# Editing a minibinder against a Bacillota C40 family peptidase

Target, a C40 family peptidase from Bacillota (possibly one domain of it): MGVPYVWGGTAPDGWDCSGYTQYVMKENGITIPRTAVEQYNTGTAVNKTDLKAGDLVFFTTYKPGASHVGFYMGDGKFIHASSAAKEVTINSLSEDYYTQHYIGARRYIQ

Starting binder, 94 residues: MSAEERERREVNALIDAMGYAVKEYLRERGAVEFRWARMAAERVGRAYEKASPRNRRKARGGFERMRRLALRHRDYRLARVVEATFRRAVRRAQ

Here is the predicted structure of the unmutated complex.
């Protein structure tokens, strides 16, 4: 299984959601782009019904297009950097906010 | 999951969106980025109006952090917009 090792705990200053995903992928030997938009435009598209742990999940938030990203963990959950929570945190894709704002997924780990 | 917990998670997501919009504006200084930051702040304000006291404190903290960040970057217009948005939310919540 291609579940990446993910860093938990307090998120460093200067990281955003896509900096976190880039860091985790680098620790797993995979180079991905710095921004959420670029990460969304690269990688293999994955239908929501086909999600596997390690897939990147993307949301539109404050601007059009991909503006937030995290790692799917299985069982409808994803892990992402949240400055409001001041940590890497786990949310569910079934939460109203994330259901409403979901735009797609990309696979980098086969 | 309780109604207050659902509200907390939504408030956190909106504060995150505001934070990222503000930081992008402070890097780019463009009119479009300013509008995104203002709209994101407005959404936090609307959430504040409906929120429990505990979640109101979270939203207030988010506004305070963004106001301080704007002042650190000497963007007094953004600081005033953030403060005004919060003040409107407080008034509407009363």
């Amino acid at each position: 299984m291609g579940v990446p090792y993910v860093w938990g705990g307090t998120a460093p200053d200067g990281w955003d959601c896509s900096g976190y995903t880039q860091y985790v992928m680098k620790e797993n030997g995979i180079t991905i782009p710095r921004t959420a938009v670029e990460q969304y435009n690269t990688g293999t598209a994955v239908n929501k019904t086909d999600l596997k742990a390690g897939d990147l999940v993307f949301f539109t938030t404050y601007k059009p297009g991909a503006s937030h990203v995290g790692f799917y963990m299985g069982d409808g959950k994803f892990i992402h950097a949240s400055s409001a929570a001041k940590e890497v945190t786990i949310n569910s894709l079934s939460e109203d906010y994330y259901t409403q704002h979901y735009i797609g997924a990309r696979r980098y780990i086969q | 999951m309780s109604a207050e917990e659902r509200e907390r998670r939504e408030v956190n997501a909106l504060i995150d969106a505001m934070g990222y919009a503000v930081k992008e504006y402070l890097r780019e200084r463009g009119a479009v980025e300013f509008r995104w930051a203002r709209m994101a702040a407005e959404r936090v304000g609307r959430a504040y109006e409906k929120a429990s006291p505990r979640n109101r404190r979270k939203a207030r903290g988010g506004f305070e952090r963004m106001r301080r960040l704007a002042l650190r970057h000497r963007d007094y217009r953004l600081a005033r917009v953030v403060e005004a948005t919060f003040r409107r939310a407080v008034r509407r919540a009363q």

The site consists largely of target loops, including D13 to D16, T61 to P64 and S83 to A85, with H68 on a strand and Y97 on a helix. The binder meets it mainly through helix 1. All structures and binding effects here are computed, and none is measured. Each variant is built on, and compared with, the best design so far, called the parent.

## Variant 1: Y to H at position 20, V to A at position 81

Binder Y20, on helix 1, lies against target D16 and Y62 and hydrogen-bonds to the backbone of target A81. Binder V81, on helix 4, makes no lasting contact.

Computed binding goes up, and this becomes the parent. H20 keeps the packing, extends it to target C17, H68 and S83, and hydrogen-bonds to the last two. A smaller polar ring probably fits better here, although the edit at 81, still outside the interface, could contribute.

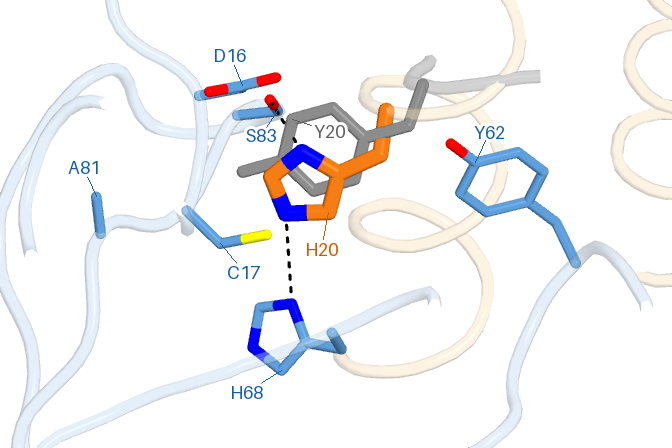
Y to H at position 20 near target Y62, H68 and S83, with the old side chain gray, the new one orange and target residues blue. Each close-up shows one of several predicted models, with close polar atoms joined by dashes; the text goes by what most predictions agree on, which may be fewer bonds.

## Variant 2: R to M at position 9, A to Q at position 21, K to V at position 23

On helix 1, R9 rests on target E95, A21 sits against target Y62, and K23 grazes target W15 and S83.

The predicted loss is large, and no reliable complex emerges. Crowding beside target Y62 is one possibility, but there are no contacts to test it against.

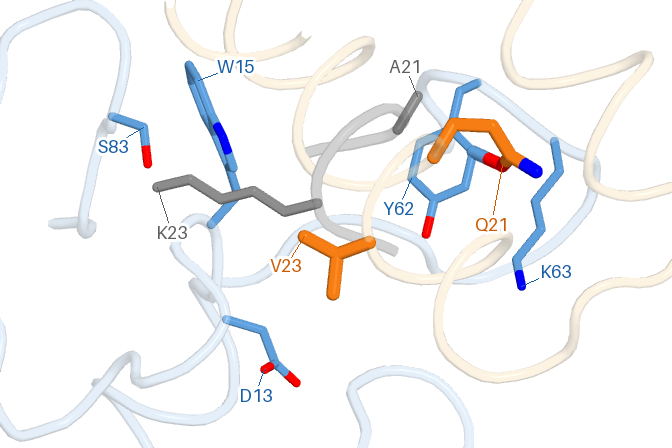
K to V at position 23 and A to Q at position 21, near target W15, Y62 and S83.

## Variant 3: D to G at position 16, R to Q at position 27

Binder D16 hydrogen-bonds to target S82 and the S83 backbone. Further along helix 1, R27 forms a salt bridge with the target's D16.

This variant scores below the parent. G16 only brushes target S82 and A84, and Q27 loses contact. Either missing polar link could explain the drop, and glycine may also loosen the helix.

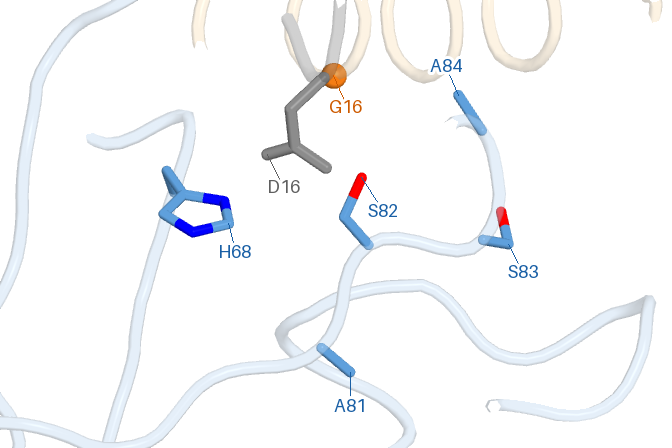
D to G at position 16, near target S82, S83 and A84.

## Variant 4: E to D at position 24, R to H at position 43

Binder E24, on helix 1, hydrogen-bonds to target Y62 and pairs with target K63. R43, on helix 2, skims target T61 and Y62.

Computed binding goes down sharply. D24 holds Y62 but loses K63, and H43 sits clear of the target. Binder H20 also loses packing and R27 its salt bridge, so the cost may come from a wider shift of helix 1.

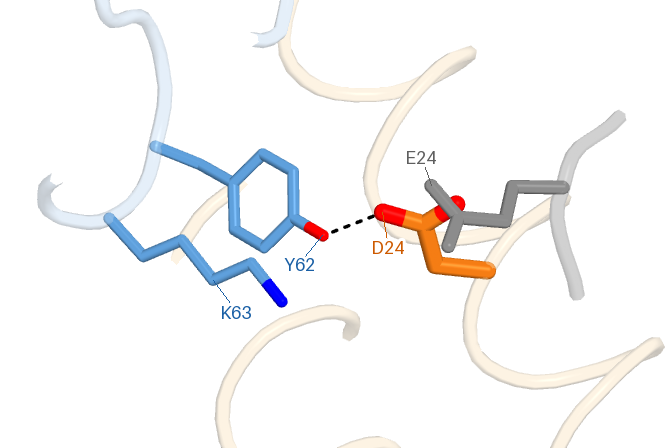
E to D at position 24, beside target Y62 and K63.

## Variant 5: A to L at position 17, H to F at position 20, W to P at position 36

Binder A17, on helix 1, lightly touches target T61, Y62 and Y97, while H20 bonds to target H68 and S83. W36, on helix 2, covers target K63 and P64.

The variant is predicted to bind much worse, and its placement is uncertain. Each edit is suspect: leucine adds bulk, phenylalanine cannot make histidine's hydrogen bonds, and proline can disrupt a helix.

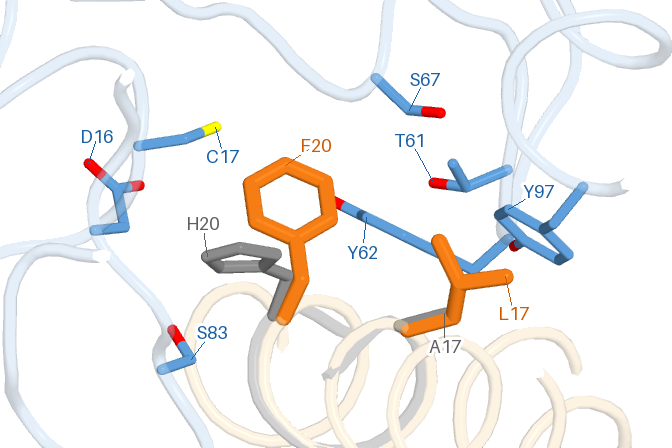
H to F at position 20 and A to L at position 17, overlaid on the parent's pose near target C17, T61 and Y62.

## Variant 6: A to K at position 21, R to K at position 27, R to N at position 65

Binder A21 contacts target Y62, and R27 pairs with target D16. From helix 3, R65 hydrogen-bonds to the target's A84 backbone.

The result scores far below the parent, without a dependable binding mode. Lysine at 21 might crowd Y62 or repel target K63, though the edits cannot be separated.

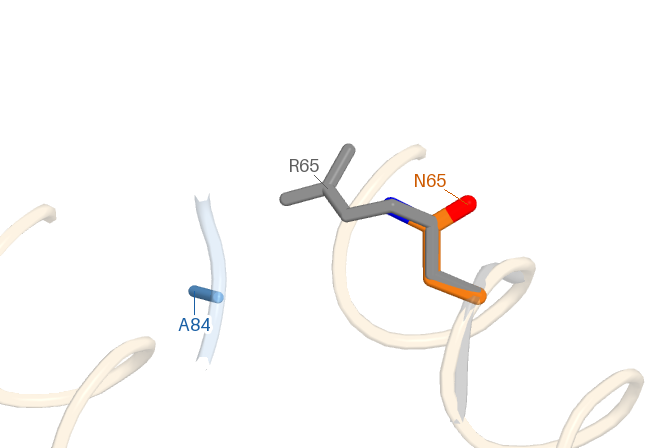
R to N at position 65, overlaid on the parent's pose near target A84.

## Variant 7: D to Y at position 16, W to Y at position 36, R to Y at position 43

Binder D16 bonds to target S82 and S83, W36 lies over target K63 and P64, and R43 is at the interface's edge.

A large predicted loss follows, with no trustworthy complex. Tyrosine plausibly overfills the space that aspartate occupies at 16.

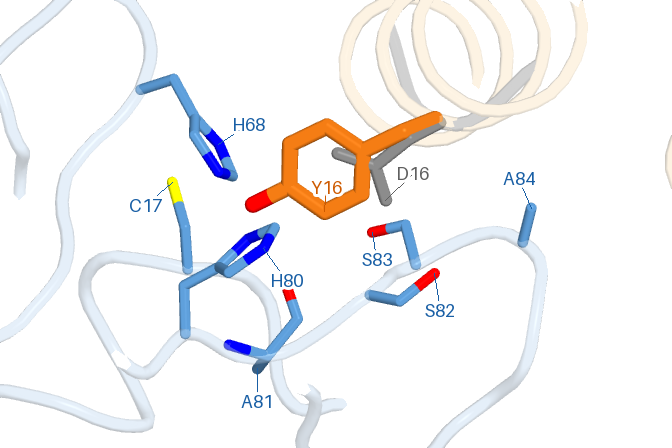
D to Y at position 16, overlaid on the parent's pose near target H68, H80 and S82.

## Variant 8: H to D at position 20, A to E at position 31, M to R at position 39

Binder H20 nestles among target D16, C17 and Y62 and bonds to target H68 and S83. A31 and M39, on helix 2, have no regular target partner.

The predicted gain is large, and all three edits pass into the new parent. D20 hydrogen-bonds to target H68 and the C17 backbone, and packs against C17 and Y62. Binder N12, I15 and K23 gain packing on target A84, S83 and W15, respectively.

A compact hydrogen-bond acceptor may let helix 1 seat better, despite the like charge of target D16 nearby. E31 and R39 stay off the target, making D20 the likeliest cause, though it is not tested alone.

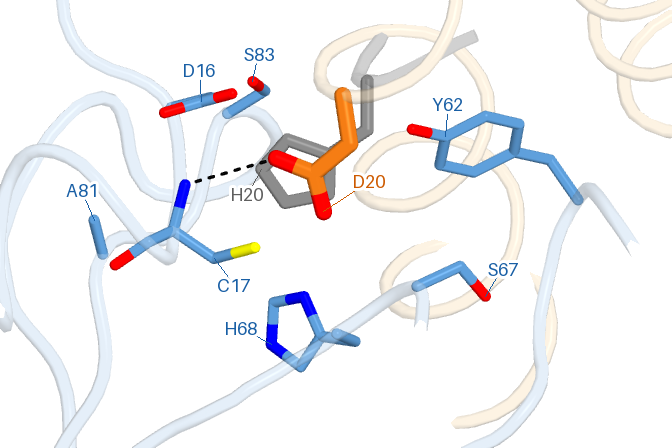
H to D at position 20, near target D16, C17, Y62 and H68.

## Variant 9: E to N at position 24, R to E at position 43

Binder E24 links to target Y62 and K63, while R43 only grazes target T61 and Y62.

Computed binding is about unchanged, and the parent stays. N24 makes only glancing contact and E43 none that lasts. The salt bridge to target K63 therefore looks dispensable, perhaps because water competes for it.

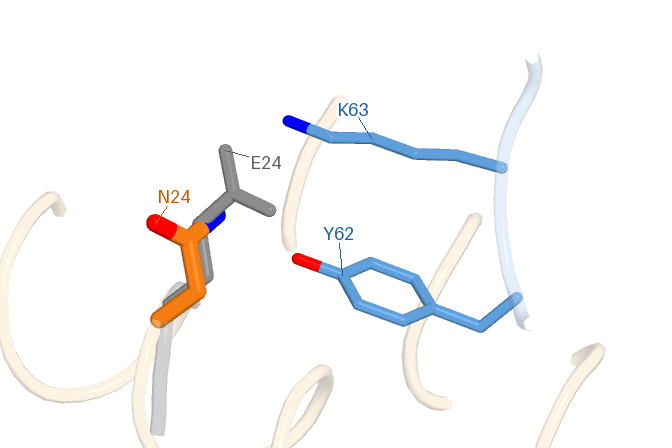
E to N at position 24, beside target Y62 and K63.

## Variant 10: I to M at position 15, D to Q at position 16, W to M at position 36

On helix 1, I15 rests on target S83 and A84, and D16 hydrogen-bonds to their backbone and to target S82. Binder W36 spans target Y62 to P64.

This design is predicted to bind far worse. Q16 bonds instead to target H68, H80 and Y98, M15 moves toward target A85, and M36 loses target P64. The new bonds apparently do not make up for the lost grip on the serines and the reduced packing.

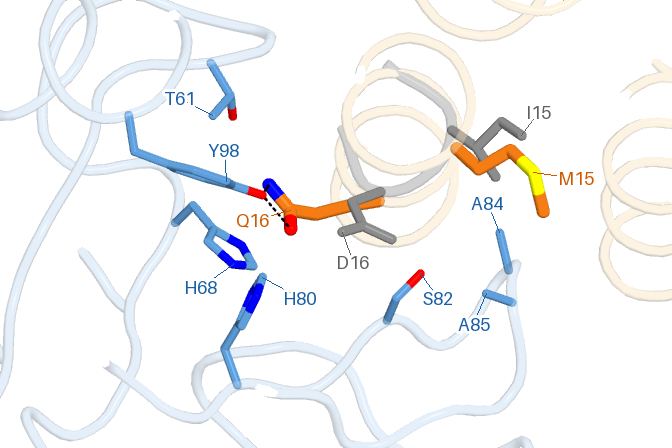
D to Q at position 16 and I to M at position 15, near target H68, H80, A84 and Y98.

## Variant 11: A to S at position 17, A to N at position 21, A to S at position 40

All three binder alanines face target Y62: A21 packs against it, while A17 and helix 2's A40 brush it.

Computed binding goes down steeply. S17 bonds to the target's T61 backbone, N21 leaves Y62, and S40 has no partner. Binder D20 loses target C17, suggesting that even modest additions here can displace helix 1.

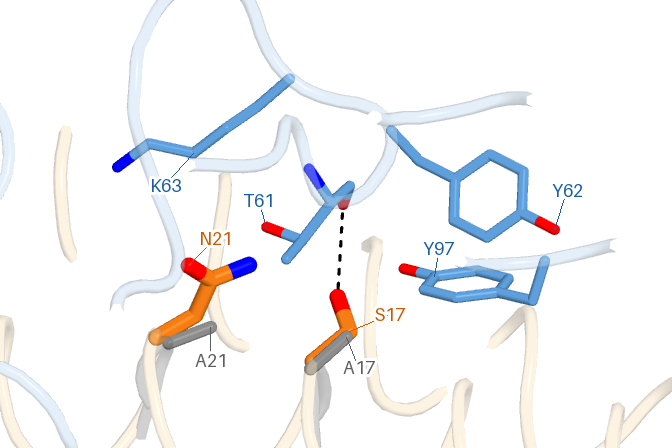
A to S at position 17 and A to N at position 21, near target T61, Y62 and K63.

## Variant 12: R to H at position 6, A to V at position 17, A to Y at position 21

Early in helix 1, R6 forms a salt bridge with target D96. Binder A17 and A21 flank target Y62.

The variant scores well below the parent. H6 hydrogen-bonds to D96, V17 packs against target T61 and Y62, and Y21 reaches target T61, Y62, K63 and S67. However, binder D20 and E24 lose their links to Y62, so the added bulk may push established contacts apart.

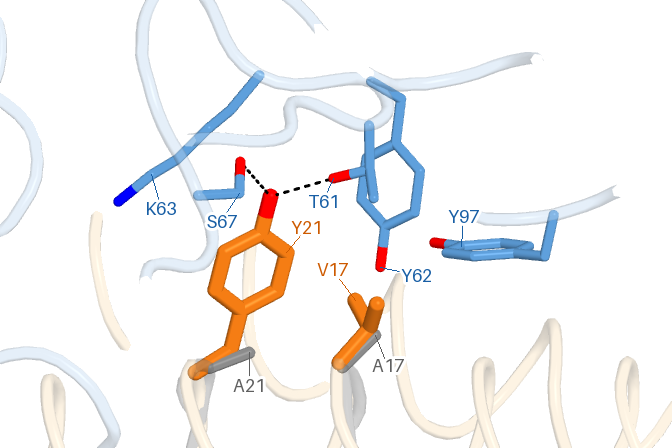
A to Y at position 21 and A to V at position 17, near target T61, Y62 and S67.

## Variant 13: A to F at position 13, A to K at position 17

One turn apart on helix 1, A13 lies on target Y97 and A17 skims target T61, Y62 and Y97.

The outcome is a large predicted loss. F13 reaches target T61, Y97, Y98 and H101, and K17 bonds to the T61 backbone. Binder D20 loses its bond to the target's C17 backbone, which may outweigh the extra packing.

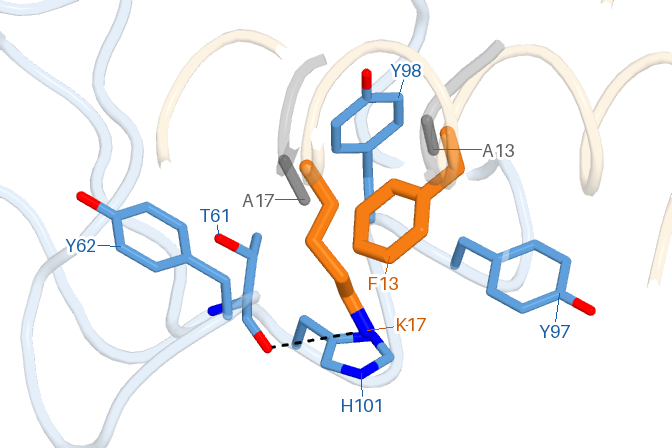
A to F at position 13 and A to K at position 17, near target T61, Y97 and H101.

## Variant 14: K to P at position 23, E to I at position 24

Binder K23 hydrogen-bonds to target S83 and the backbone of target D13 and W15. Its neighbor E24 engages target Y62 and K63.

Computed binding goes down a long way. P23 touches only target G14, and I24 only Y62. Their polar links are gone, and proline probably distorts the main binding helix.

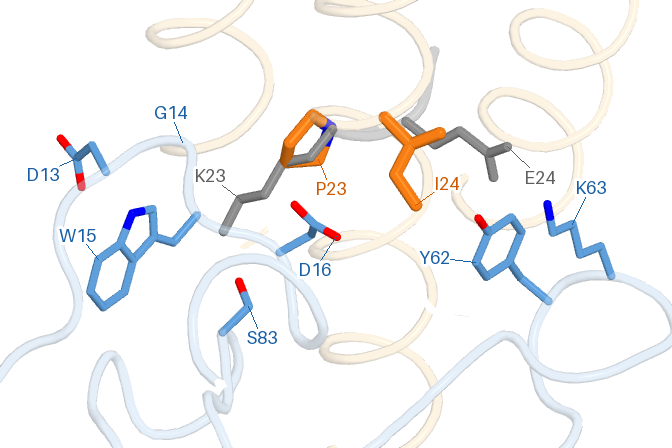
K to P at position 23 and E to I at position 24, near target G14, W15 and Y62.

## Variant 15: K to R at position 23, R to M at position 72

Binder K23 reaches target D13, W15, D16 and S83. R72, on helix 3, forms a salt bridge with target D13.

This scores about level with the parent, which is retained. R23 keeps D16 and S83 but drops the backbone bonds, and M72 leaves the target. A long basic side chain seems sufficient at 23.

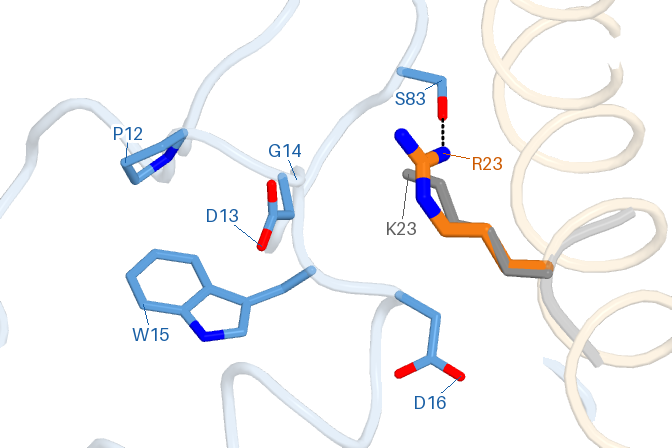
K to R at position 23, near target W15, D16 and S83.

## Variant 16: R to F at position 43, R to Q at position 72

Binder R43 brushes target T61 and Y62, and R72 pairs with target D13.

There is essentially no predicted change, so the parent stands. Neither new residue holds a target contact, which suggests that both arginines contribute little.

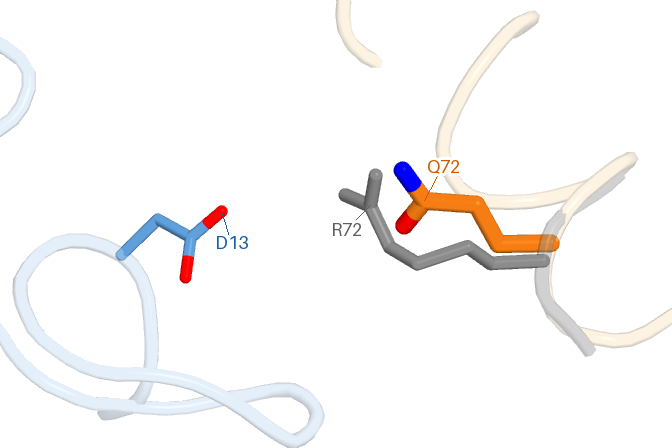
R to Q at position 72, near target D13.

## Variant 17: A to E at position 17, A to E at position 21, R to L at position 65

Binder A17 and A21 border target Y62. R65 bonds to the target's S83 backbone and lies against the like-charged target K86.

The variant is predicted to bind much worse. E17 bonds to target Y97, E21 pairs with target K63, and L65 keeps only the K86 packing. Binder D20 and E24 lose Y62, as in variant 12, again suggesting too little room at 17 and 21.

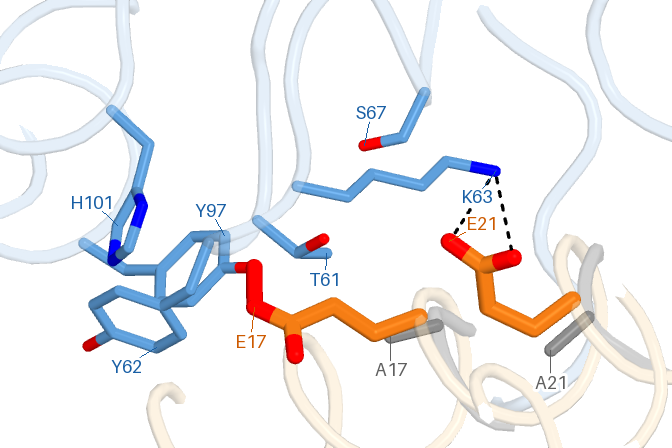
A to E at positions 17 and 21, near target Y62, K63 and Y97.

## Variant 18: N to S at position 12, R to Y at position 27, L to Y at position 69

On helix 1, N12 rests on target A84, and R27 pairs with target D16 while touching target R34. L69, on helix 3, grazes target D13.

Computed binding goes down. S12 and Y69 make only faint contact, and Y27 none that persists. The lost salt bridge and thinner packing on A84 are both plausible causes.

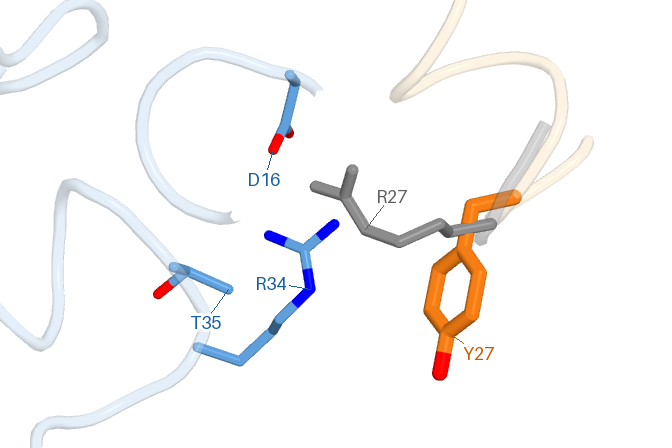
R to Y at position 27, near target D16, R34 and T35.

## Variant 19: E to Q at position 24, R to V at position 27

Binder E24 forms a salt bridge with target K63 and bonds to target Y62. R27 pairs with target D16.

This variant scores below the parent. Q24 hydrogen-bonds to both Y62 and K63, whereas V27 falls out of contact. Since variant 9 tolerates a neutral residue at 24, losing R27 is the likelier cause.

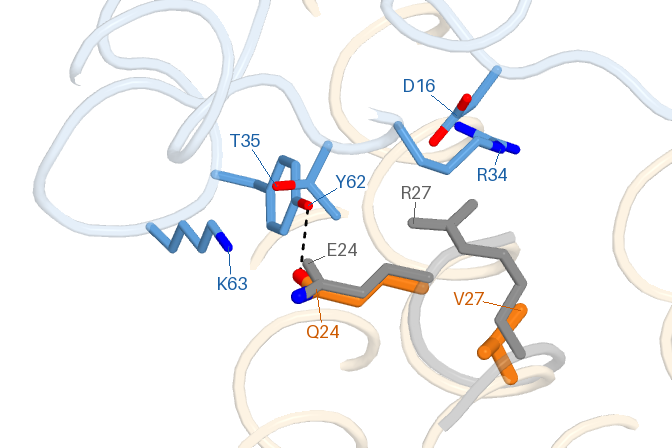
E to Q at position 24 and R to V at position 27, near target D16, Y62 and K63.

## The best design

Variant 8 is the overall best, scoring far above the start with a confidently modelled interface. It differs from the starting binder by D20, E31, R39 and A81.

Final sequence: MSAEERERREVNALIDAMGDAVKEYLRERGEVEFRWARRAAERVGRAYEKASPRNRRKARGGFERMRRLALRHRDYRLARAVEATFRRAVRRAQ

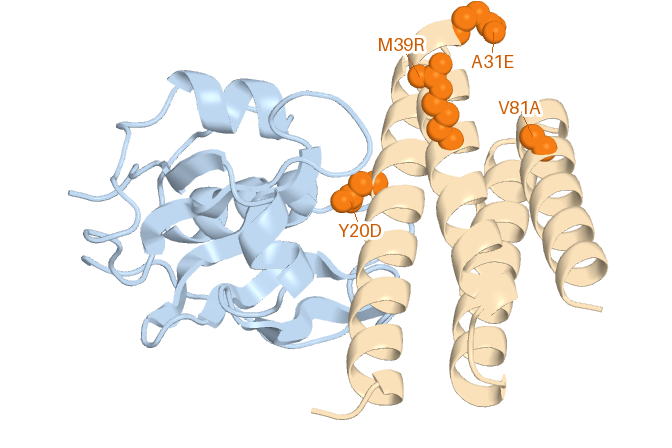
The whole final complex, with the target pale blue, the binder pale orange and side chains that differ from the start as orange spheres.

## What this target wants from a binder

The predictions favor a closely seated helix 1 with short polar side chains at its center: aspartate at 20 for target H68 and the C17 backbone, and aspartate at 16 for target S82 to A84. They also favor lysine or arginine at 23 and arginine at 27, both beside target D16.

Alanine is preferred at binder positions 17 and 21, and possibly 13. Every variant that enlarges one is predicted to bind far worse, even when it adds contacts. Binder I15 and W36 supply packing that appears worth keeping. Positions 43 and 72 look permissive, and 24 can accept asparagine.

Because every variant combines edits, these assignments are inferences. Overall, the predictions argue against bulk beside target Y62, proline in the contacting helices, and new contacts gained at the expense of those made by binder D16 and D20.